# Antibody substitutions against a DUF4142 domain-containing protein

The target is a DUF4142 domain-containing protein from *Mucilaginibacter corticis*.

Target sequence: MTVLPAGLDAEHQAKSDSLSKLSGSAFDKAYVAAMVEGHQKTLALMQSEASGGKDADLKAFATKTAPVVQHHLEEIQKIQTNLK

Starting antibody Fv, numbered sequentially along each chain: VH: EVQLLESGPELVRLGASVKVSCKASGYSFTKNIMYWVKQSHGKSLEWIGYIFPDDGLTSYNQKFKGKATLTVDKSSSTAFMHLNSLTSEDSAVYYCARDDIGSKYAIGMAYWGQGTSVTVSS VL: DIVMTQAAPSVPVTPGESVSISCRSSKSVVDFFGITELYWFLQRPGQSPQLLIYRVSNRASGVPDRFSGSGSGTAFTLRISKVEAEDVGVYYCMQDHLMRLTFGGGTKLDVK

The two are predicted to dock like this:
Amino acid sequence: MTVLPAGLDAEHQAKSDSLSKLSGSAFDKAYVAAMVEGHQKTLALMQSEASGGKDADLKAFATKTAPVVQHHLEEIQKIQTNLK
Amino acid sequence: EVQLLESGPELVRLGASVKVSCKASGYSFTKNIMYWVKQSHGKSLEWIGYIFPDDGLTSYNQKFKGKATLTVDKSSSTAFMHLNSLTSEDSAVYYCARDDIGSKYAIGMAYWGQGTSVTVSS
Amino acid sequence: DIVMTQAAPSVPVTPGESVSISCRSSKSVVDFFGITELYWFLQRPGQSPQLLIYRVSNRASGVPDRFSGSGSGTAFTLRISKVEAEDVGVYYCMQDHLMRLTFGGGTKLDVK
């Protein structure tokens, strides 16, 4: 039925601004890396649905949401760079 | 300047059909979803449906299935809405509106046409 | 369907005052990504709706900063500080959660 990723990072998205306060511990670095990887996978799935989807509502959702996910990924990647 | 130009007012008879057009310019027609919205006298706005101009894929509000049919003509960058079996309840202003997917933020219903008044006479 | 309710059908205001317009949804409109597709539009007399706010709190291009949006879950607010005479019109909230769009009933701002 749905092709959207289960267990999305809604909680992590809400916490995106707070990630800028991380101290750079080994745990913080691993946590941020997992968030980057998760967003990359989610973005790829959404871009695929947006380009080739057959369900209008799912295609429309993916088309509108992918740029927002891309923006969040860029912010998290900036935080990741600052922790290294 | 004017990105969505709708066809002019329609006075139509009960039971007839009408086709409203929405001519797009100044942006990528095929990359932005097109919506249609109804505004009856003294009432709020109602979403009718949307269409992907690139492949013609549509989705409708259940209330308008069987009433409205959305199409596009890519060569003229024009979206169309066809209403059948008109009744007095179909008298309204009809808007086309488009997303701004090409922006960084993928903004919904960012730009609207001027509206087409449809009046159904008995 | 998600019902959007604007409890106040009209609000009188004097230029220079601030006003808040409320909108409630019958269900949560937050998606799996934590994104809330909640919008505000102004329809001035005789005009098409104009986008003011997208995704709860983001001003559309060209919208003055006296307009701000806030809220979460099922309760949302449009605030207009230092209201000007040109702000007269009907304000609509809209949600497009999972691309099934519904509008609020509208709140008329009666600027004296």
């Amino acid at each position: 039925m749905t092709v959207l990723p289960a267990g999305l990072d809604a909680e992590h998205q809400a916490k995106s601004d707070s990630l800028s306060k991380l101290s750079g511990s080994a745990f913080d670095k691993a946590y941020v890396a997992a968030m980057v990887e998760g967003h990359q996978k989610t973005l790829a799935l959404m871009q695929s649905e947006a380009s080739g989807g057959k369900d209008a509502d799912l295609k429309a959702f993916a088309t509108k949401t992918a740029p927002v996910v891309q923006h969040h990924l860029e912010e998290i990647q900036k935080i990741q760079t600052n922790l290294k | 300047e004017v990105q969505l130009l709708e066809s002019g007012p329609e006075l139509v008879r009960l039971g007839a059909s009408v086709k409203v057009s929405c001519k797009a310019s100044g942006y990528s027609f095929t990359k932005n979803i097109m919506y249609w919205v109804k505004q009856s006298h003294g009432k709020s706005l109602e979403w009718i449906g949307y269409i992907f101009p690139d492949d013609g894929l549509t989705s409708y509000n259940q209330k308008f299935k069987g009433k409205a049919t959305l199409t596009v003509d890519k060569s003229s960058s024009t979206a169309f809405m066809h209403l059948n079996s008109l009744t007095s309840e179909d008298s309204a202003v009809y808007y086309c509106a488009r997303d701004d997917i090409g922006s960084k933020y993928a903004i919904g219903m960012a730009y609207w046409g001027q509206g087409t008044s449809v009046t159904v006479s008995s | 369907d998600i019902v959007m309710t604007q409890a106040a059908p009209s609000v009188p205001v004097t230029p220079g005052e601030s006003v808040s317009i409320s909108c409630r949804s019958s269900k949560s409109v937050v998606d799996f990504f934590g994104i809330t597709e909640l919008y505000w539009f102004l329809q001035r007399p005789g005009q098409s709706p104009q986008l003011l706010i997208y995704r709860v709190s983001n001003r559309a291009s060209g919208v003055p900063d006296r307009f701000s949006g806030s809220g979460s879950g099922t309760a949302f607010t449009l605030r207009i500080s230092k209201v000007e005479a040109e702000d007269v019109g009907v304000y609509y909230c809209m949600q497009d959660h999972l691309m099934r769009l519904t509008f609020g009933g509208g709140t008329k701002l009666d600027v004296k």

Every structure here is modelled, and every verdict on binding is a prediction drawn from those models, not a measurement.

## Glutamine in place of heavy-chain Tyr35, tryptophan in place of light-chain Met99

This mutant scores below the parent sequence, here the starting antibody. The shorter glutamine loses tyrosine's hydrogen bond to target Lys64, and tryptophan keeps methionine's contacts except target Asp57. A new salt bridge from light-chain Glu37 to target Lys64 apparently cannot compensate.

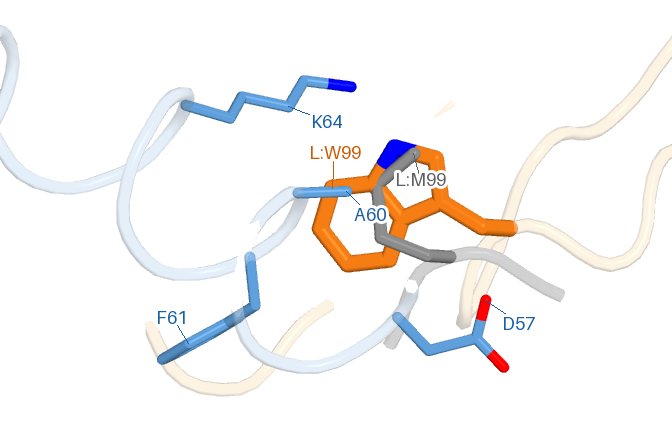
Tryptophan (orange) in place of light-chain Met99 (gray), with target Asp57, Ala60, Phe61 and Lys64 (blue). The close-ups each come from a single predicted structure, whose polar contacts are dashed; the description keeps to bonds found in a majority of the models.

## Alanine in place of heavy-chain Phe52, arginine in place of light-chain Gly34

The predicted effect is negative. Phenylalanine covers target Ala56, Lys59 and Ala60, whereas alanine only grazes the lysine. Arginine reaches target Ala10, but heavy-chain Tyr50 loses its hydrogen bonds to the target backbone.

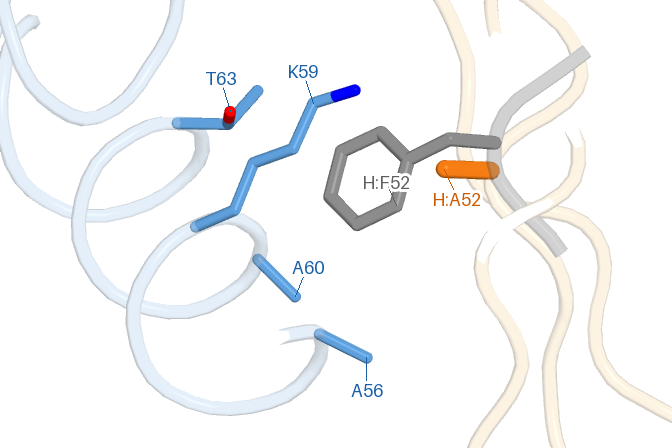
Alanine in place of heavy-chain Phe52, with target Ala56, Lys59 and Ala60.

## Threonine in place of heavy-chain Asp99, tyrosine in place of light-chain Ile35

The pair is predicted to be advantageous and enters the parent sequence. Isoleucine meets only target Val68; tyrosine spans target Thr65, Val68, Val69 and His72, hydrogen-bonding to the histidine. A hydroxyl-tipped ring plausibly suits this partly polar helix face. Threonine gives up contact with target Lys64, which pairs with light-chain Glu37. Neither substitution can be credited alone.

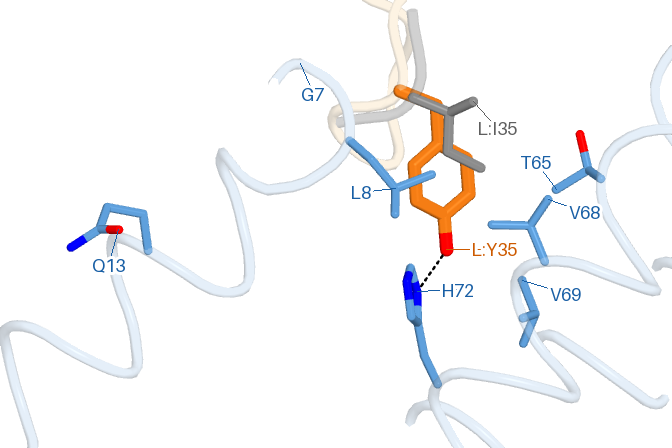
Tyrosine in place of light-chain Ile35, with target Thr65, Val68, Val69 and His72.

## Leucine in place of heavy-chain Phe52, valine in place of heavy-chain Ala106

In silico, this mutant underperforms the new parent sequence. Leucine retains only target Lys59, valine loses target Pro67, and heavy-chain Lys104 loses its salt bridge to target Glu74. Both substitutions preserve hydrophobicity, so shape may be responsible.

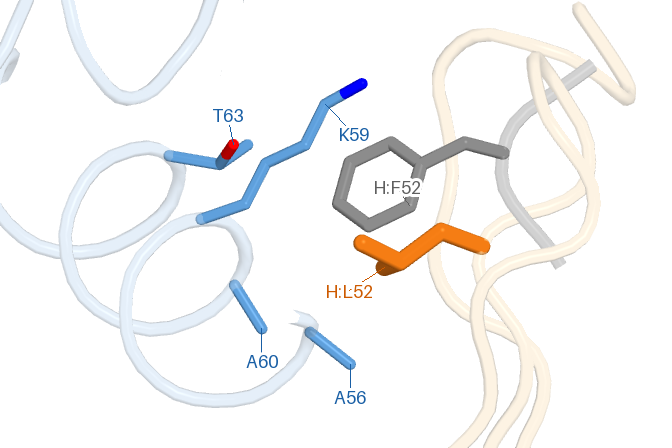
Leucine in place of heavy-chain Phe52, with target Ala56, Lys59 and Ala60.

## Aspartate in place of heavy-chain Ala106, isoleucine in place of light-chain Tyr35

The predicted effect is strongly negative. Isoleucine forfeits target Val69 and His72. Aspartate keeps target Pro67 but loses target Lys64 instead of pairing with it, possibly leaving an uncompensated charge at the interface.

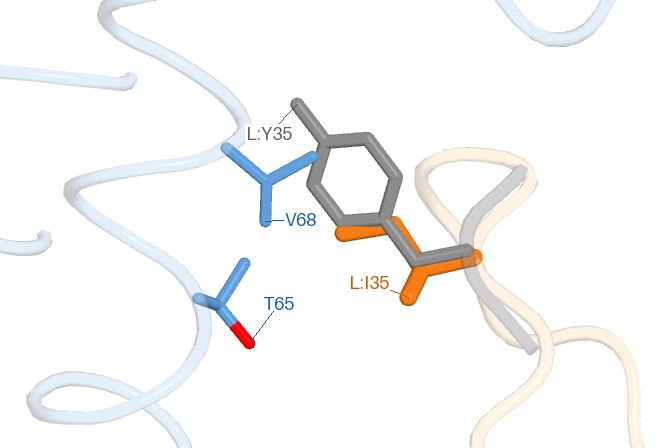
Isoleucine in place of light-chain Tyr35, with target Thr65 and Val68 and the parent overlaid on the new pose.

## Tyrosine in place of light-chain Asn58, phenylalanine in place of light-chain Met99

Together these are predicted to be damaging. Tyrosine adds a hydrogen bond to target Asp9, but phenylalanine, stiffer than methionine, loses target Ala60 and Lys64. Neighbouring light-chain Arg100 also stops resting against target Asp57.

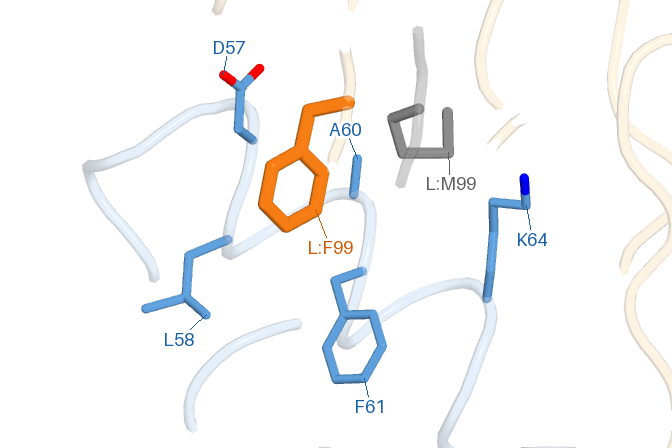
Phenylalanine in place of light-chain Met99, with target Asp57, Ala60, Phe61 and Lys64.

## Serine in place of heavy-chain Ala106, histidine in place of light-chain Tyr39

The mutant scores below the parent sequence. Serine hydrogen-bonds to the backbone of target Lys64 but leaves target Pro67, while histidine loses a marginal contact with that lysine. Heavy-chain Tyr50 sheds its bonds to the target backbone, perhaps offsetting the new one.

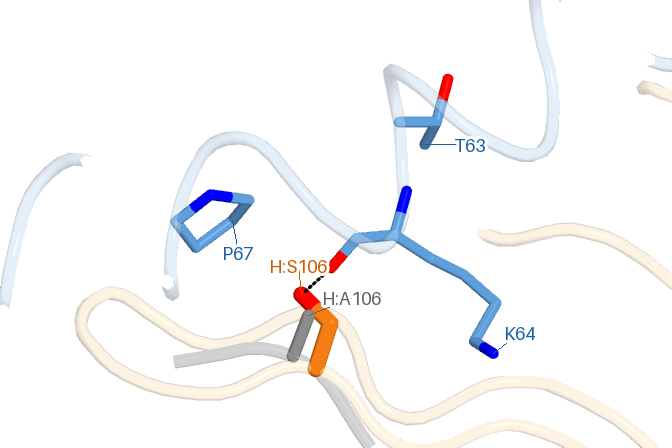
Serine in place of heavy-chain Ala106, with target Thr63, Lys64 and Pro67.

## Serine in place of heavy-chain Phe52, threonine in place of light-chain Tyr35

This pair is predicted to be tolerated, scoring about level with the parent sequence, which is retained. Serine merely brushes target Lys59, and threonine makes no lasting contact. Heavy-chain Ile33 and Asp55 gain packing against target Lys64 and Lys59, respectively, but the contacts do not explain why removing both rings costs so little.

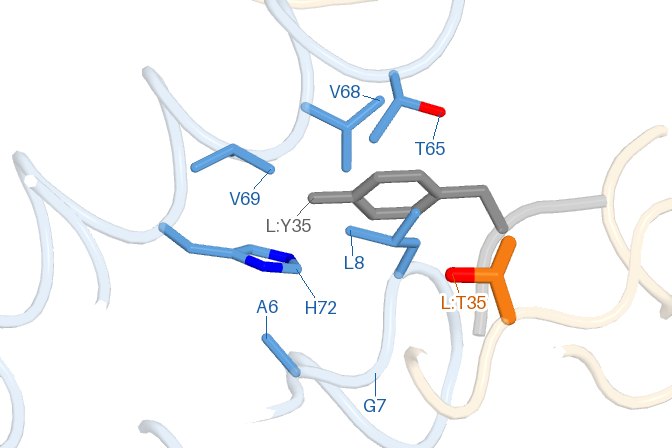
Threonine in place of light-chain Tyr35, with target Thr65, Val68, Val69 and His72.

## Methionine in place of light-chain Phe33, alanine in place of light-chain Met99

This mutant outperforms the parent sequence in silico and replaces it. The new methionine keeps target Thr42 and trades target Met46, Phe61 and Thr65 for His39; alanine touches only target Asp57. Meanwhile, light-chain Phe32 settles against target Phe61, and target Lys64 exchanges its salt bridge with light-chain Glu37 for a hydrogen bond with heavy-chain Tyr35. Reduced bulk may let neighbours fit better, though the two contributions cannot be separated.

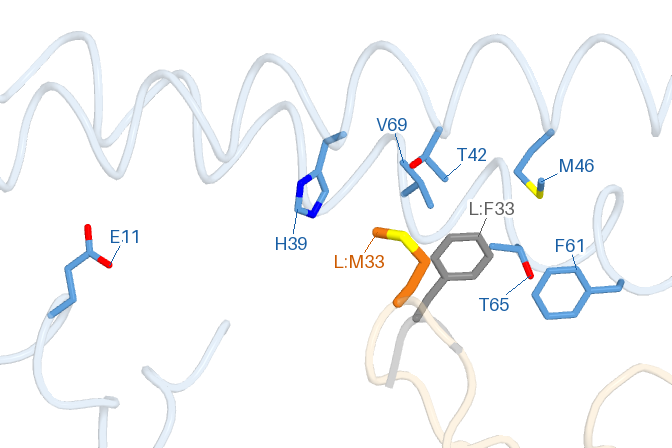
Methionine in place of light-chain Phe33, with target His39, Thr42, Met46 and Phe61.

## Glycine in place of heavy-chain Thr99, serine in place of light-chain Tyr35

Against the updated parent sequence, the predicted effect is negative. Serine reduces tyrosine's broad footprint to a glancing contact with target Val68. Glycine may loosen its loop, and heavy-chain Tyr35 no longer hydrogen-bonds to target Lys64.

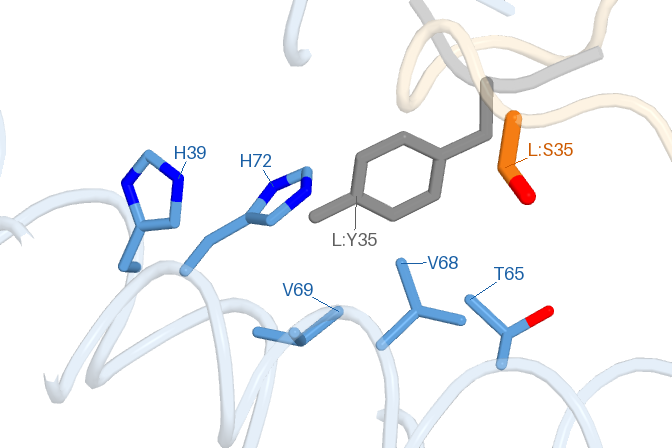
Serine in place of light-chain Tyr35, with target Thr65, Val68, Val69 and His72.

## Glycine in place of heavy-chain Ser103, glutamate in place of light-chain Asp96

The mutant scores far below the parent sequence. Glutamate preserves the salt bridge to target Lys64, and glycine removes little contact, yet the antibody shifts and heavy-chain Lys104 parts from target Glu74. Either the longer acid or a more flexible loop could cause this.

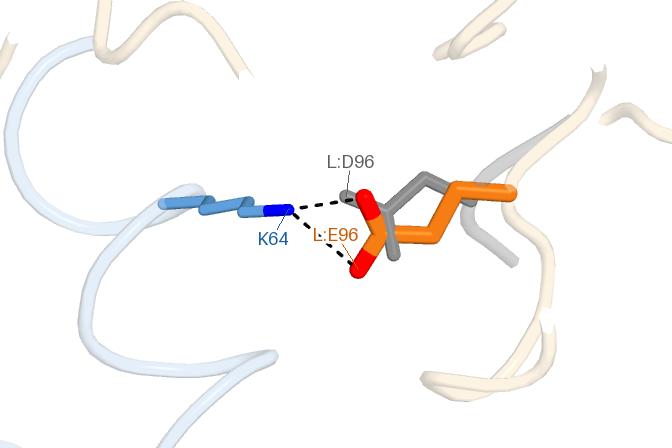
Glutamate in place of light-chain Asp96, with target Lys64.

## Leucine in place of heavy-chain Tyr35, tyrosine in place of heavy-chain Phe52

These substitutions are predicted to be severely damaging. No reliable binding arrangement emerges, so any explanation is tentative. Leucine cannot reproduce the hydrogen bond to target Lys64, and tyrosine adds a hydroxyl to a ring that lay against target Ala56 and Ala60.

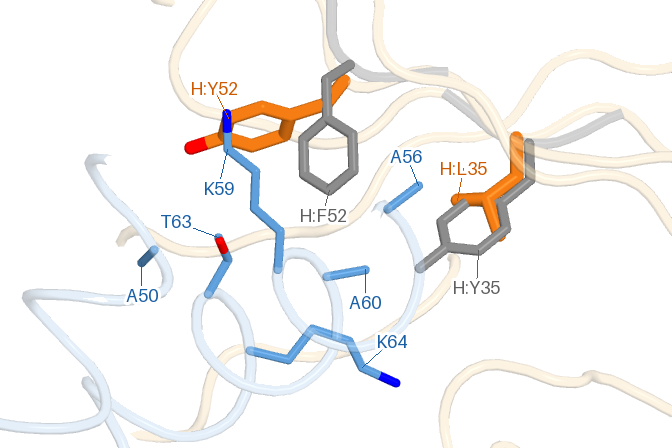
Leucine and tyrosine in place of heavy-chain Tyr35 and Phe52, with target Ala56, Lys59, Ala60 and Lys64.

## Aspartate in place of heavy-chain Ile33, glutamate in place of heavy-chain Asp55

In silico, the mutant underperforms by a wide margin. Glutamate maintains the salt bridge to target Lys59, whereas aspartate loses nearly all of isoleucine's packing against target Ala60 and Thr63. Placing charge on that largely nonpolar patch seems the likelier cost.

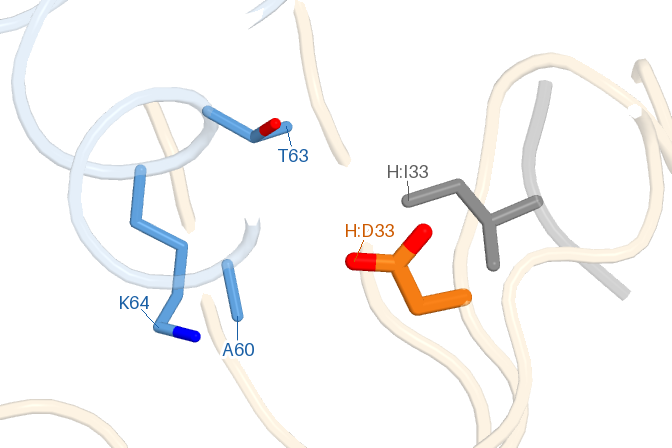
Aspartate in place of heavy-chain Ile33, with target Ala60, Thr63 and Lys64.

## Glutamate in place of heavy-chain Ser59, aspartate in place of heavy-chain Gly102

A large negative effect is predicted. Where serine hydrogen-bonds to target Asp57, glutamate brings a like charge that probably repels it. The new aspartate finds no steady partner, and the links from heavy-chain Tyr35 and Lys104 to target Lys64 and Glu74 disappear.

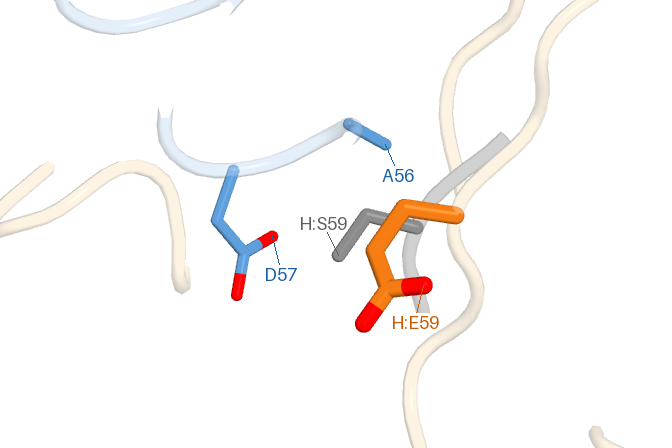
Glutamate in place of heavy-chain Ser59, with target Ala56 and Asp57.

## Aspartate in place of heavy-chain Leu57, tryptophan in place of heavy-chain Ala106

This mutant scores far below the parent sequence and cannot be placed confidently on the target. In the parent, leucine lies against target Lys54 and Ala56, and alanine against target Lys64 and Pro67. Lost hydrophobic contact and crowding are plausible but unconfirmed causes.

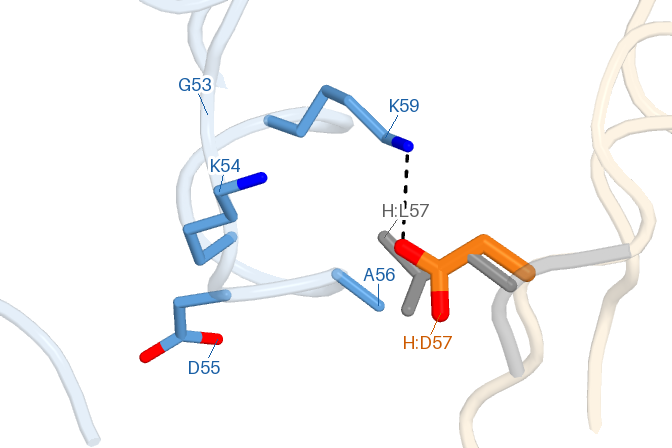
Aspartate in place of heavy-chain Leu57, with target Lys54, Asp55 and Ala56.

## Alanine in place of heavy-chain Ser103, glutamine in place of light-chain Arg100

The combination is predicted to be damaging. Alanine, like serine, only skims target Pro67 and Gln70. Glutamine turns the salt bridge with target Asp57 into a hydrogen bond, suggesting that the positive charge matters.

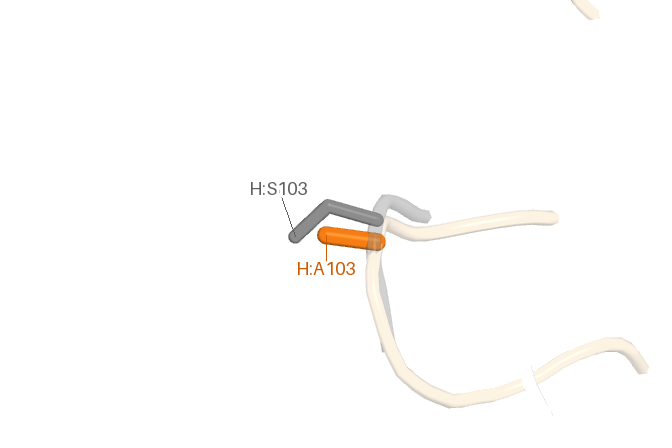
Alanine in place of heavy-chain Ser103, with the parent overlaid on the new pose and no target residue near enough to draw.

## Arginine in place of heavy-chain Tyr105, glycine in place of light-chain Tyr35

The mutant underperforms in silico. Arginine stays at the fringe of target Pro67, as its predecessor does. Glycine abandons the patch from target Thr65 to His72, a possible cause, although heavy-chain Tyr35 also loses its bond to target Lys64.

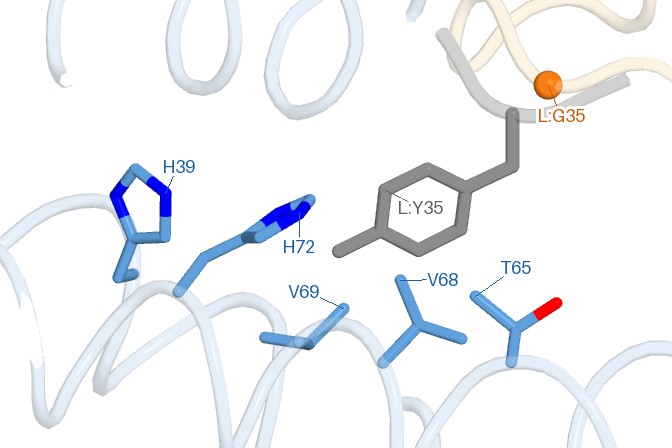
Glycine in place of light-chain Tyr35, with target Thr65, Val68, Val69 and His72.

## Phenylalanine in place of heavy-chain Asp55, glycine in place of light-chain Arg100

The predicted effect is sharply negative, and the modelled complex is too uncertain to interpret. Neither replacement can form the parent's salt bridges to target Lys59 and Asp57, which may help orient the antibody.

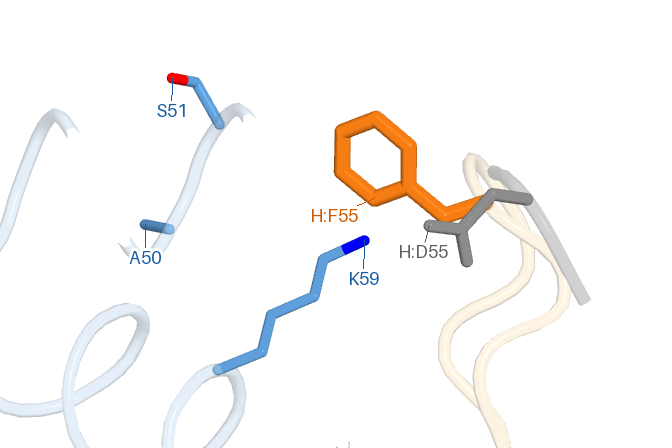
Phenylalanine in place of heavy-chain Asp55, overlaid on the parent's pose, with target Ala50, Ser51 and Lys59.

## What the target asks of a binder

The best design carries threonine in place of heavy-chain Asp99, and methionine, tyrosine and alanine in place of light-chain Phe33, Ile35 and Met99, respectively. It scores far above the starting antibody, with a confidently predicted interface.

Final sequence: VH: EVQLLESGPELVRLGASVKVSCKASGYSFTKNIMYWVKQSHGKSLEWIGYIFPDDGLTSYNQKFKGKATLTVDKSSSTAFMHLNSLTSEDSAVYYCARTDIGSKYAIGMAYWGQGTSVTVSS VL: DIVMTQAAPSVPVTPGESVSISCRSSKSVVDFMGYTELYWFLQRPGQSPQLLIYRVSNRASGVPDRFSGSGSGTAFTLRISKVEAEDVGVYYCMQDHLARLTFGGGTKLDVK

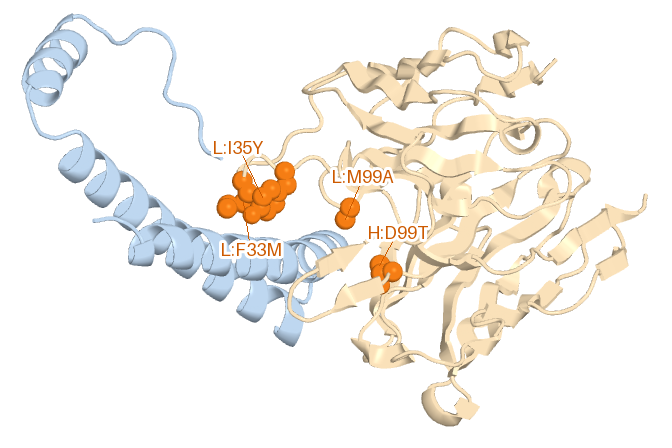
The final complex, with the target pale blue, the antibody pale orange and substituted side chains as orange spheres.

The predictions favor complementary charges: heavy-chain Asp55 and light-chain Asp96 for target Lys59 and Lys64, and light-chain Arg100 and heavy-chain Lys104 for target Asp57 and Glu74. Hydroxyl groups support these pairs, with heavy-chain Tyr35 bonding to target Lys64, and heavy-chain Tyr50 and Ser59 to target Asp57.

They also favor nonpolar heavy-chain Ile33, Phe52 and Leu57 along target Lys54 to Thr63, a small heavy-chain Ala106 beside target Pro67, and light-chain Tyr35 reaching target His72. The rings of heavy-chain Phe52 and light-chain Tyr35 appear useful but not indispensable, since one mutant lacking both is tolerated. Around target Phe61, which light-chain Phe32 and Leu98 cover, the preferred combination is flexible light-chain Met33 with small Ala99.

Because every substitution comes paired with another, single-position lessons remain inferences. With that caution, the predictions disfavor acids on the nonpolar patches or beside target Asp57, aromatics at light-chain position 99, anything larger than alanine at heavy-chain position 106, and removal of the charged partners.